Target, a bacterial cupin domain-containing protein: MKHAHFPDVDGIDALALGLQGAEKMKVKLLSENSVCLELEPGGSSPDHNHEDKERLVVMSGAGEFKTHEGRRPLQPCDFIEFEADEQHQIINTGDEPLVLMCFRNQQ

Starting antibody Fv: VH: EVQLQQSGTVLARPGTSVKMSCKASGYDFTSSSIHWVKQRPGQGLEWIGSIYPRKGTTNYKQKFKGKAKLTAVTSASTAYMEVNSLTNEDSAVYYCTRKAFLNLLNYWGQGTLVTVSA VL: DIQMTQTTSSLSASLGDRVTIGCRASQDIQIQLNWYQQKPDGAVRLLIYYASHLRSGVPSRFSGSGSGTHFSLTISNLEQEDIGTYFCHQFKSSVRTFGSGTKLEIK

Folding the sequences together gives this model.
């Protein structure tokens, strides 16, 4: 059993985790399969792809996600699933922190 | 659960080749790279390279280019490593391991012992 | 290649002891360092990821610390099951490298 209250978990600069291209982004490592992403206003994830499917839930804030097909808005309670190797980026276009939970889909 | 089952012990002669297998179960084999690691007797772990089954992309440590060949058969959920031109320096246990979230090597096979002797 | 150095090749300690195993990187790897345990039968498992984060299912008597070039693994309250060899591993570079290992024996 593992329990964490993610507001109390220290955020790590995304660049220190090797996420090149991230801007104003912190990552909270909750488990090997689950993280919390926090983007300050104007912040963004890398514009990237990766091997694993990615599931995201927007906890608070607002922004956009970008894929090959364009940009679409994000708001609290949105669920997003990116496929393996699908190019994507998360962008905080709002004035408040954008907070997302990110889960590994392979278990 | 994720499992990586490796093929059995190989006794080989110098100058021959060996092809060993790593059968995956419990996850989508095509969605994660398989990495290979060498351990000589009484020595540490040495990374050989990786294969991404979905795209067939391989990466090798320089010293293993041309020495090791990584392949995968997606219909069998199995990765393979062939080591050619065997010498005593190739006697080792060879592990396969799955790269997962956060760039972690968190699932390991049991290892394949290769012994090269005249 | 980034060289990983574990100067202590073996350690002998008593049940209940606290031991610390060191690891040094030849260049700054930030926190992109993992610790692995290899049991006497050869089985390898991940213990600590990103220098200090405990993998689920690993006993809390294991802990990791450090950043940059100096890292340590601490095992408190040693138990018989802790015998084995401990390796540090860097993944800052695309060419992954491991330390030479520290063998832990219990008297």
């Amino acid at each position: 059993m593992k329990h964490a209250h993610f507001p109390d978990v220290d955020g790590i600069d995304a660049l220190a985790l090797g996420l090149q291209g991230a801007e104003k982004m912190k990552v909270k490592l909750l488990s090997e399969n689950s993280v919390c992403l926090e983007l300050e206003p104007g912040g963004s994830s890398p514009d990237h792809n990766h091997e694993d499917k990615e599931r995201l839930v927007v906890m608070s804030g607002a922004g956009e996600f970008k894929t090959h097909e364009g940009r679409r808005p994000l708001q609290p309670c949105d669920f997003i699933e990116f496929e393996a190797d699908e190019q994507h980026q998360i962008i905080n276009t709002g004035d408040e922190p954008l907070v997302l939970m990110c889960f590994r889909n392979q278990q | 659960e994720v499992q990586l089952q490796q093929s059995g012990t190989v006794l080989a002669r110098p100058g021959t080749s060996v092809k060993m297998s790593c059968k995956a179960s419990g996850y989508d084999f095509t969605s994660s790279s398989i990495h290979w690691v060498k351990q000589r007797p009484g020595q540490g772990l040495e990374w050989i390279g990786s294969i991404y089954p979905r795209k067939g992309t391989t990466n090798y440590k320089q010293k293993f280019k041309g020495k090791a060949k990584l392949t995968a058969v997606t219909s069998a959920s199995t990765a393979y490593m062939e080591v050619n031109s065997l010498t005593n320096e190739d006697s080792a246990v060879y592990y396969c391991t799955r790269k997962a979230f956060l760039n972690l090597l968190n699932y390991w096979g049991q290892g394949t012992l290769v012994t090269v002797s005249a | 290649d980034i060289q990983m150095t574990q100067t202590t090749s073996s350690l002998s300690a008593s049940l209940g002891d606290r031991v610390t195993i060191g690891c040094r990187a030849s260049q700054d790897i930030q926190i992109q360092l993992n610790w692995y345990q290899q049991k006497p039968d050869g089985a390898v498992r991940l213990l600590i990821y990103y220098a200090s984060h405990l993998r689920s299912g690993v006993p809390s008597r294991f802990s990791g610390s450090g950043s940059g070039t100096h890292f340590s693994l601490t095992i408190s309250n040693l138990e018989q099951e802790d015998i084995g060899t401990y390796f540090c591993h860097q993944f800052k570079s695309s060419v992954r490298t491991f330390g030479s290992g520290t063998k832990l024996e219990i008297k």

Binder residues are prefixed H: (heavy chain) or L: (light chain) and numbered sequentially along each chain, while target residues have no prefix. The structures are computed, not measured, and so is every verdict on whether a change strengthens or weakens binding.

The site has acidic and hydrophobic parts. The heavy chain starts out facing the loop residues Glu51 and Asp85, with H:Phe101 lying against Asn33, Ser34, Val35 and Arg104. The light chain covers Ile12, the helical Ala16 and Leu17, and the strand residue Leu29. Both chains meet Glu32.

## Step 1: H:57 and L:56

Here H:p.Thr57Lys and L:p.Ser56Asp raise predicted binding. Position H:57, in CDR-H2, makes no lasting contact as either residue. In CDR-L2, L:Ser56 has no partner either, but aspartate forms a salt bridge with Lys2. This charge pair is the likelier source of the gain, although it is not tested alone. Both substitutions enter the parent sequence, the best design so far.

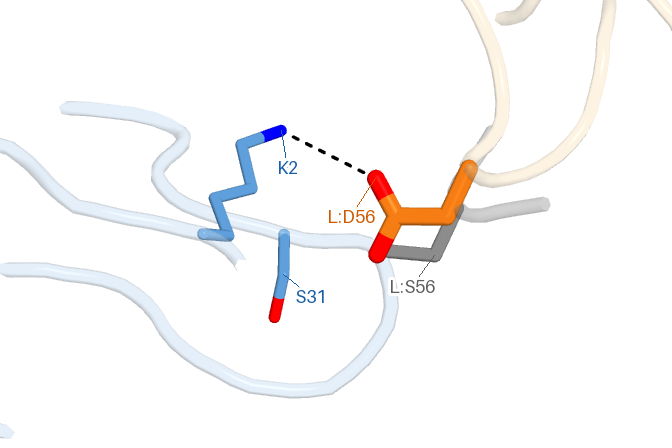
L:p.Ser56Asp near Lys2 and Ser31, with the old side chain gray, the new one orange and target residues blue. Here and below, any dashes link polar atoms that lie close in one sampled model; the text follows the consensus of the predictions, so the two can differ.

## Step 2: H:32, H:105 and L:53

If this binder is edited by H:p.Ser32Gly, H:p.Leu105Phe and L:p.H​is53Phe, it is predicted to bind more strongly. In CDR-H1, a serine that grazes Glu51 and Asp52 gives way to a glycine that bonds with Glu51, backbone to backbone. L:Phe53 keeps the histidine's contact with Leu29 and adds Ile12, a plausible match of nonpolar ring to aliphatic surface. H:105 stays clear of the target. H:Asn106 and L:Tyr49 lose hydrogen bonds to Glu32, but H:Leu104 now rests against it. All three substitutions are carried forward.

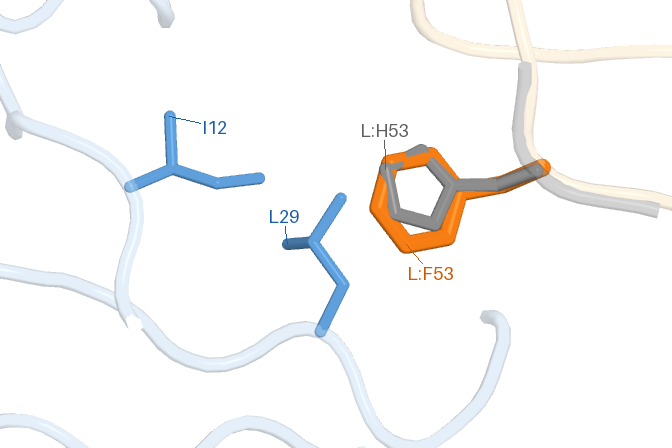
L:p.His53Phe beside Ile12 and Leu29.

## Step 3: H:32, H:106 and L:56

If you make H:p.Gly32Ser, H:p.Asn106Lys and L:p.Asp56Ser, predicted binding goes down. The two reversions remove the backbone bond to Glu51 and the salt bridge to Lys2, though L:Ser56 hydrogen-bonds to Glu32. In CDR-H3, H:Lys106 only brushes Glu32 and Gln106, while L:Arg55 loses its salt bridge to Glu32. The lost charge pairs may account for the decline, and the parent sequence stands.

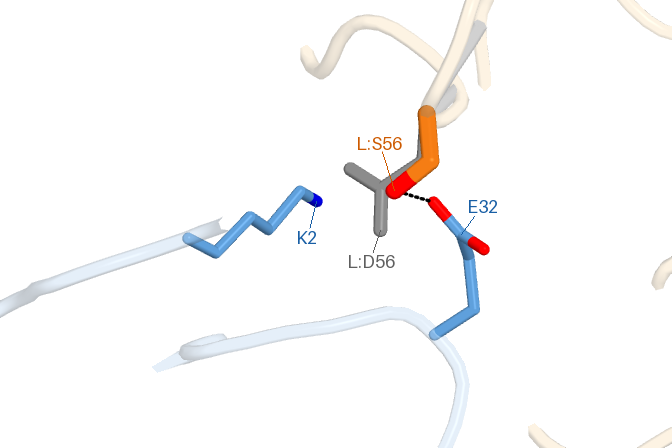
L:p.Asp56Ser with Lys2 and Glu32.

## Step 4: H:106 and L:55

If the binder is given H:p.Asn106Lys and L:p.Arg55Lys, it is expected to bind better. Where asparagine hardly reaches Glu32, H:Lys106 now forms a salt bridge, and it also hydrogen-bonds to the Gln106 backbone. L:55 gives up its own bridge to Glu32, so the carboxylate changes partners. Comparison with step 3 suggests that the lysine's value depends on its neighbors. L:Tyr50 gains a bond to the Leu17 backbone, and L:Asp56 bonds to Glu32 through its backbone despite their like charges. Both substitutions join the parent sequence.

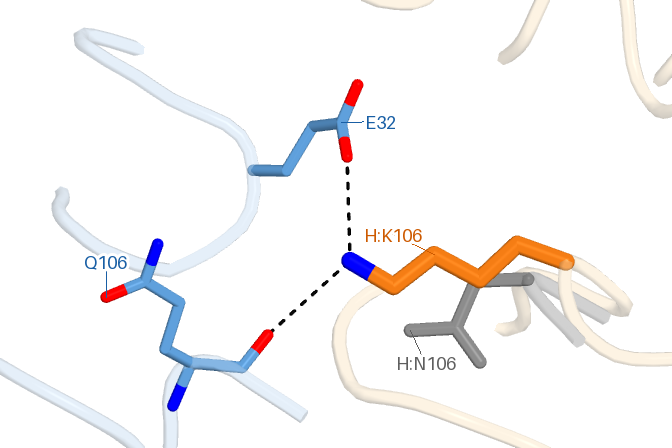
H:p.Asn106Lys with Glu32 and Gln106.

## Step 5: L:31 and L:56

The substitutions here are L:p.Ile31Tyr and L:p.Asp56Ala, and modelled binding worsens. In CDR-L1, tyrosine trades the isoleucine's Leu17 contact for Ile12 and adds a backbone bond with Ala16. Alanine keeps the backbone bond to Glu32 but cannot pair with Lys2, a loss that may outweigh any relief from repulsion. Neither is kept.

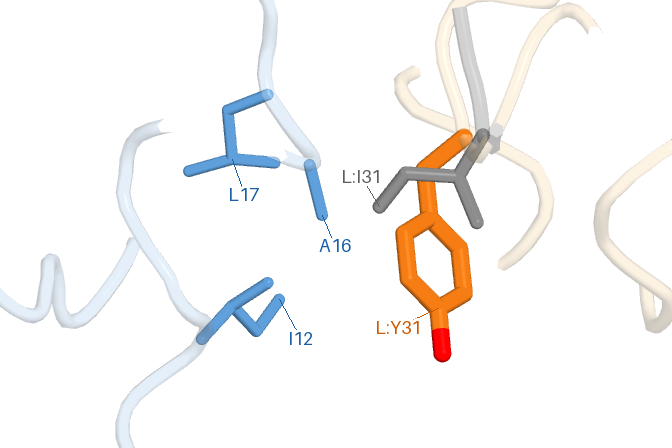
L:p.Ile31Tyr near Ile12, Ala16 and Leu17.

## Step 6: H:31 and H:101

Here H:p.Ser31Arg and H:p.Phe101Met lower predicted binding sharply. H:Ser31 only skims Glu51, whereas arginine bridges to Glu83 but also lies against the like-charged Lys53. In CDR-H3, methionine retains the phenylalanine's partners, Asn33, Val35 and Arg104. A flexible chain may fit them less well than a flat ring, but the contacts do not settle which substitution is costly. Both are dropped.

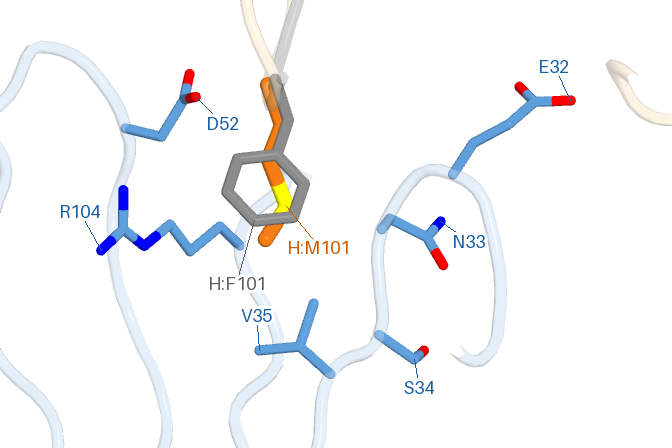
H:p.Phe101Met among Asn33, Val35 and Arg104.

## Step 7: H:54 and L:56

Edited by H:p.Arg54Tyr and L:p.Asp56Tyr, the binder is predicted to bind less strongly. Each tyrosine replaces a salt bridge with packing, against Asp85 and Lys2 respectively. H:Lys55 takes over the Asp85 bridge, but H:Tyr52 loses its hydrogen bond there. Neutral rings appear to be poor replacements for complementary charges, and the parent sequence is retained.

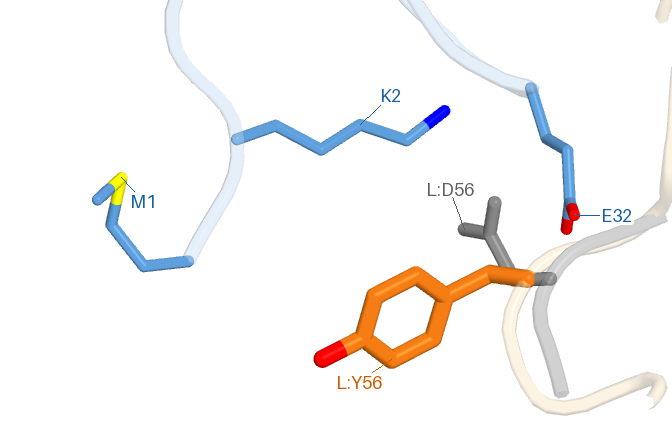
L:p.Asp56Tyr beside Lys2 and Glu32.

## Step 8: L:30 and L:32

If you make L:p.Gln30Tyr and L:p.Gln32Arg, computed binding falls. Tyrosine adds Ile12 to the existing Ala16 contact, and arginine rests on Leu17 as glutamine does, with no partner for its charge. L:Phe53 loses Ile12, and L:Tyr50 loses its bond to the Leu17 backbone. The larger side chains may displace useful contacts, and neither is adopted.

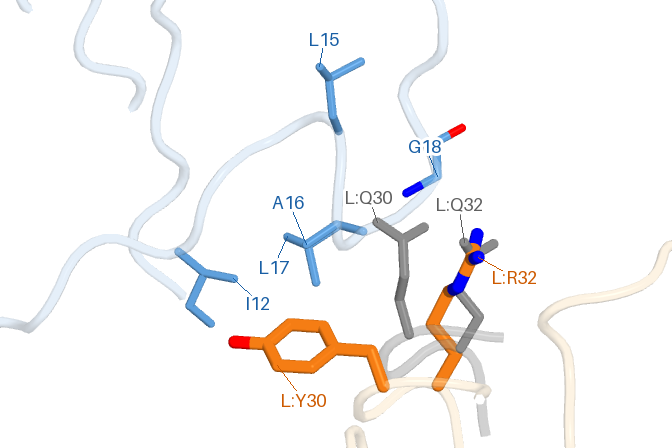
L:p.Gln30Tyr and L:p.Gln32Arg near Ile12, Ala16 and Leu17.

## Step 9: H:100, L:56 and L:91

Given H:p.Ala100Glu, L:p.Asp56Ser and L:p.Phe91Gly, the binder is expected to bind far worse. Serine again exchanges the Lys2 bridge for hydrogen bonding to Glu32, and L:Tyr49 gains bonds to the Ser31 and Glu32 backbones. Neither H:100 nor L:91 holds a target contact before or after, so the interface explains little of so large a fall. Removing the CDR-L3 ring or adding a charge to CDR-H3 might unsettle the loops. The set is discarded.

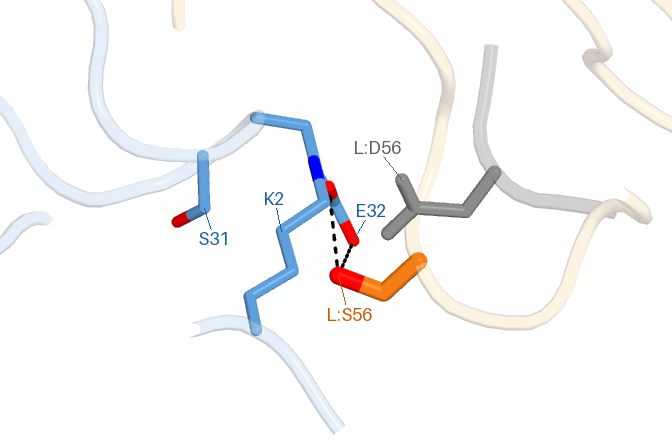
L:p.Asp56Ser with Lys2, Ser31 and Glu32.

## Step 10: H:32, H:33 and H:52

This step concerns H:p.Gly32Trp, H:p.Ser33Asn and H:p.Tyr52Trp, and predicted binding worsens. H:Gly32 by now only grazes Glu51, while tryptophan covers Glu51 and Asp52 and bonds to the Gln107 backbone. However, H:Asn33 loses the serine's hydrogen bonds to Glu51, and H:Trp52 keeps the tyrosine's packing without its bond to Asp85. The Asp85 bridge passes from H:Arg54 to H:Lys55. Added bulk seems not to replace well-placed hydroxyls, and the parent sequence stays.

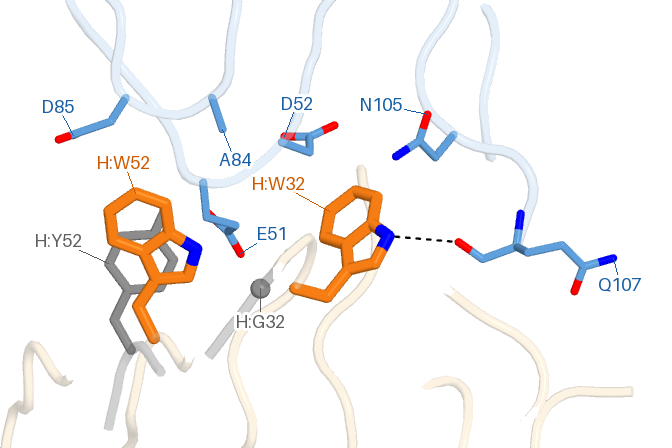
H:p.Gly32Trp and H:p.Tyr52Trp around Glu51, Asp52, Asp85 and Gln107.

## Step 11: H:102 and L:56

Here H:p.Leu102Trp and L:p.Asp56His greatly lower modelled binding. Leucine lies against Glu32, whereas tryptophan reaches Leu19, Val27, Leu29 and Val35. That hydrophobic match looks attractive, but accommodating the ring may carry a cost. Histidine also loses the Lys2 bridge, so the blame cannot be divided. Neither is kept.

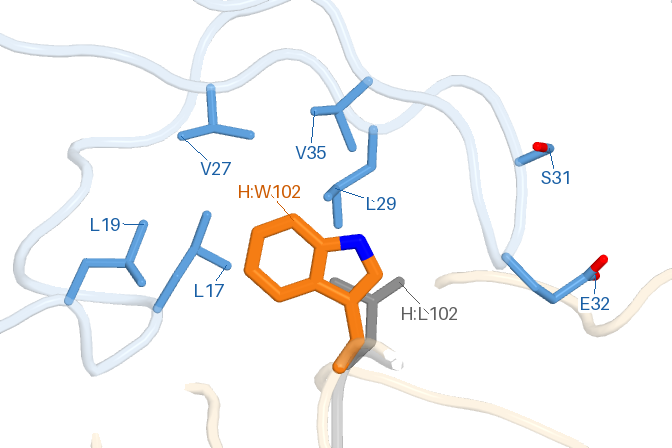
H:p.Leu102Trp among Leu19, Val27, Leu29, Glu32 and Val35.

## Step 12: H:31, H:102 and L:53

If the binder is edited by H:p.Ser31Asp, H:p.Leu102Ile and L:p.Phe53Tyr, it is predicted to bind much less strongly. Aspartate, like serine, only skims Glu51, isoleucine largely withdraws from Glu32, and tyrosine keeps Ile12 and Leu29. These small shifts do not explain the size of the loss, though an acid near Glu51 and a hydroxyl near aliphatic side chains could contribute. All are set aside.

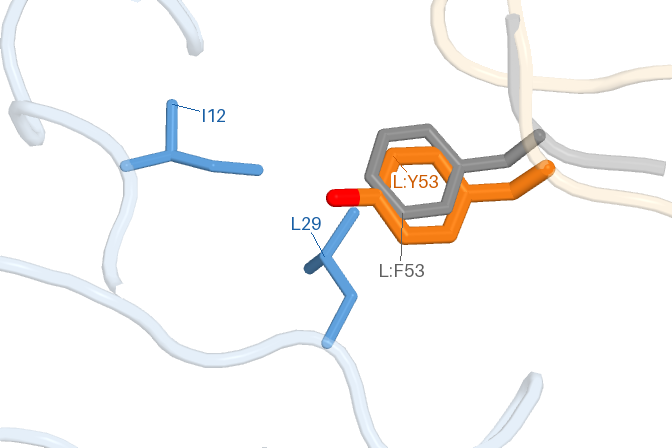
L:p.Phe53Tyr against Ile12 and Leu29.

## Step 13: H:31, H:33 and H:101

If you make H:p.Ser31Arg, H:p.Ser33Ala and H:p.Phe101Leu, predicted binding drops steeply. Arginine now leans on Glu51, and the H:Gly32 backbone bonds to it, but the hydrogen bonds from H:33 and the salt bridge from H:Lys99 disappear. Leucine keeps Asn33 and Arg104 and loses Val35. Weakening both the polar anchor and the adjacent packing plausibly explains the result. The parent sequence remains.

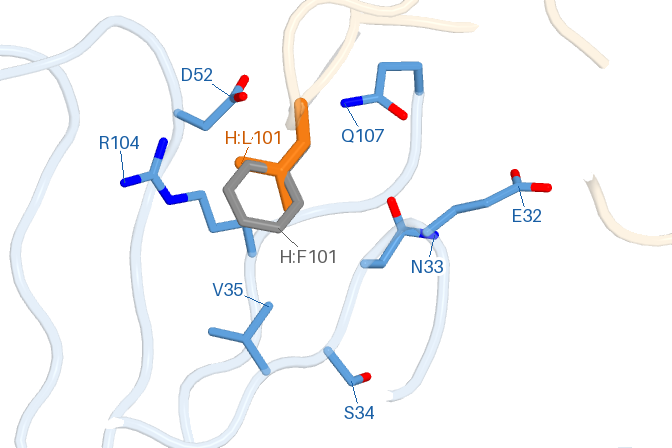
H:p.Phe101Leu near Asn33, Val35 and Arg104.

## Step 14: H:32, H:52 and H:107

If given H:p.Gly32Leu, H:p.Tyr52Phe and H:p.Tyr107Ile, the binder is expected to bind much worse. H:Leu32 gains no firm contact, and neighboring H:Ser33 loses a hydrogen bond to Glu51. H:Phe52, lacking the hydroxyl, keeps Glu51 but lets go of Asp85. H:Ile107 loses the tyrosine's packing on Gln107, and H:Tyr27 parts from Gln107 too. The cost is probably spread across these sites, and nothing is carried forward.

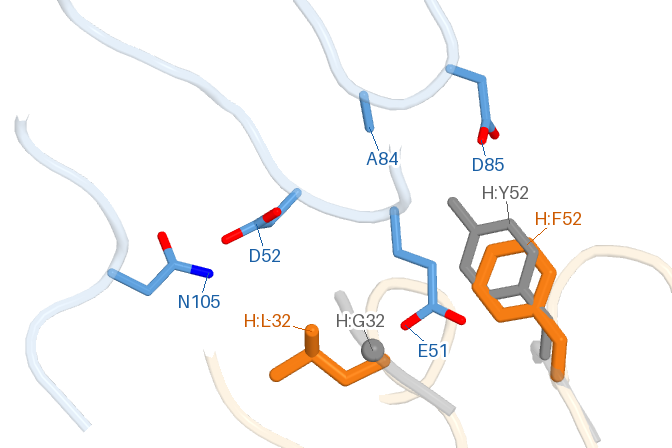
H:p.Gly32Leu and H:p.Tyr52Phe near Glu51, Asp52 and Asp85.

## Step 15: H:32 and H:107

With H:p.Gly32Ala and H:p.Tyr107Phe, computed binding worsens. Alanine grazes Glu51 as glycine does, and phenylalanine keeps the Gln107 contact, although H:Tyr27 loses its own. The contacts offer little explanation. Every replacement of H:Gly32 comes in a losing set, which may reflect a backbone preference for glycine. The parent sequence is unchanged.

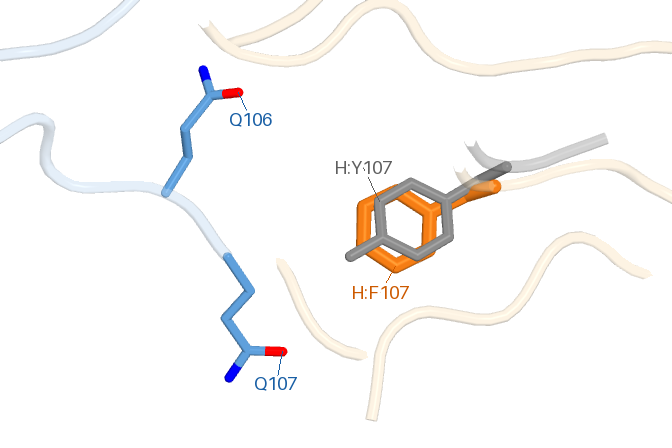
H:p.Tyr107Phe beside Gln106 and Gln107.

## Step 16: H:104, L:49 and L:56

Here H:p.Leu104Phe, L:p.Tyr49Trp and L:p.Asp56Leu lower predicted binding substantially. Both new rings keep their predecessors' contact with Glu32, and the framework tryptophan adds Ser31. L:Leu56 loses the Lys2 bridge and the backbone bond to Glu32. L:Lys55 gains a bridge to Glu32, but H:Lys99 loses Glu51 and L:Tyr50 loses its bond to Leu17. Crowding around Glu32 may disturb the wider interface, and the set is rejected.

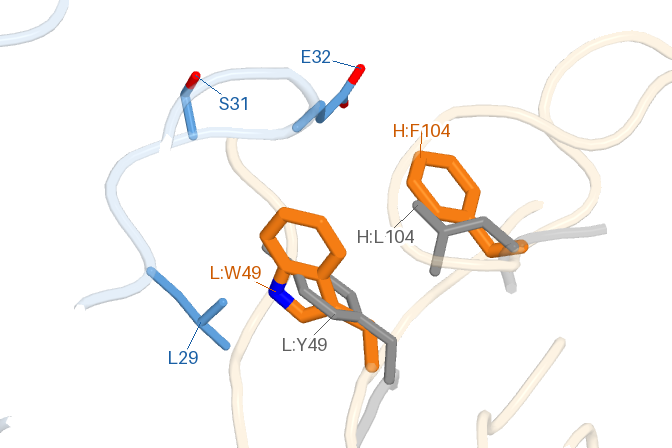
H:p.Leu104Phe and L:p.Tyr49Trp near Leu29, Ser31 and Glu32.

## What the predictions favor

The best design is that of step 4, with a confidently modelled interface and far better predicted binding than the start. It carries H:p.Ser32Gly, H:p.Thr57Lys, H:p.Leu105Phe, H:p.Asn106Lys, L:p.His53Phe, L:p.Arg55Lys and L:p.Ser56Asp.

Final sequence: VH: EVQLQQSGTVLARPGTSVKMSCKASGYDFTSGSIHWVKQRPGQGLEWIGSIYPRKGKTNYKQKFKGKAKLTAVTSASTAYMEVNSLTNEDSAVYYCTRKAFLNLFKYWGQGTLVTVSA VL: DIQMTQTTSSLSASLGDRVTIGCRASQDIQIQLNWYQQKPDGAVRLLIYYASFLKDGVPSRFSGSGSGTHFSLTISNLEQEDIGTYFCHQFKSSVRTFGSGTKLEIK

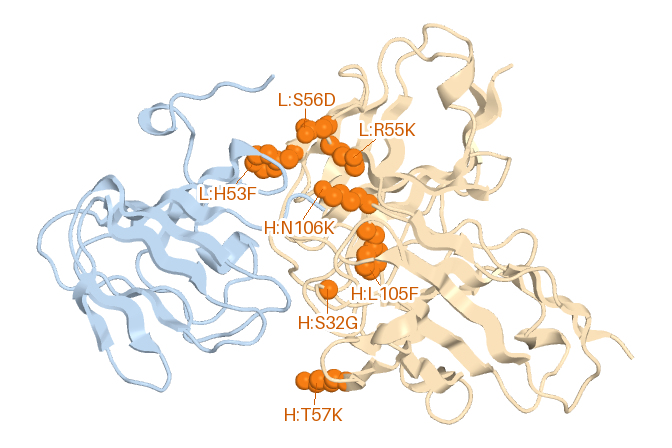
The final complex, with the target pale blue, the binder pale orange and side chains that differ from the start as orange spheres.

Because no substitution is tested alone, preferences at single positions are inferences. The predictions favor complementary charges: H:Lys99 for Glu51, H:Arg54 for Asp85, H:Lys106 for Glu32 and L:Asp56 for Lys2. They also favor hydroxyls at H:Ser33 and H:Tyr52, bonded to Glu51 and Asp85, with glycine at H:32.

For packing, they favor phenylalanine at H:101 against Asn33, Val35 and Arg104, and at L:53 against Ile12 and Leu29. Leucines at H:102 and H:104 suit the flank of Glu32, and tyrosines at H:27 and H:107 cover Gln107, while L:Ile31 and L:Tyr50 hold the helix at Leu17.

They disfavor removing the acid at L:56, placing either charge at H:31, and enlarging side chains in CDR-L1 or around Glu32, especially where extra contact comes at the expense of a salt bridge or hydrogen bond.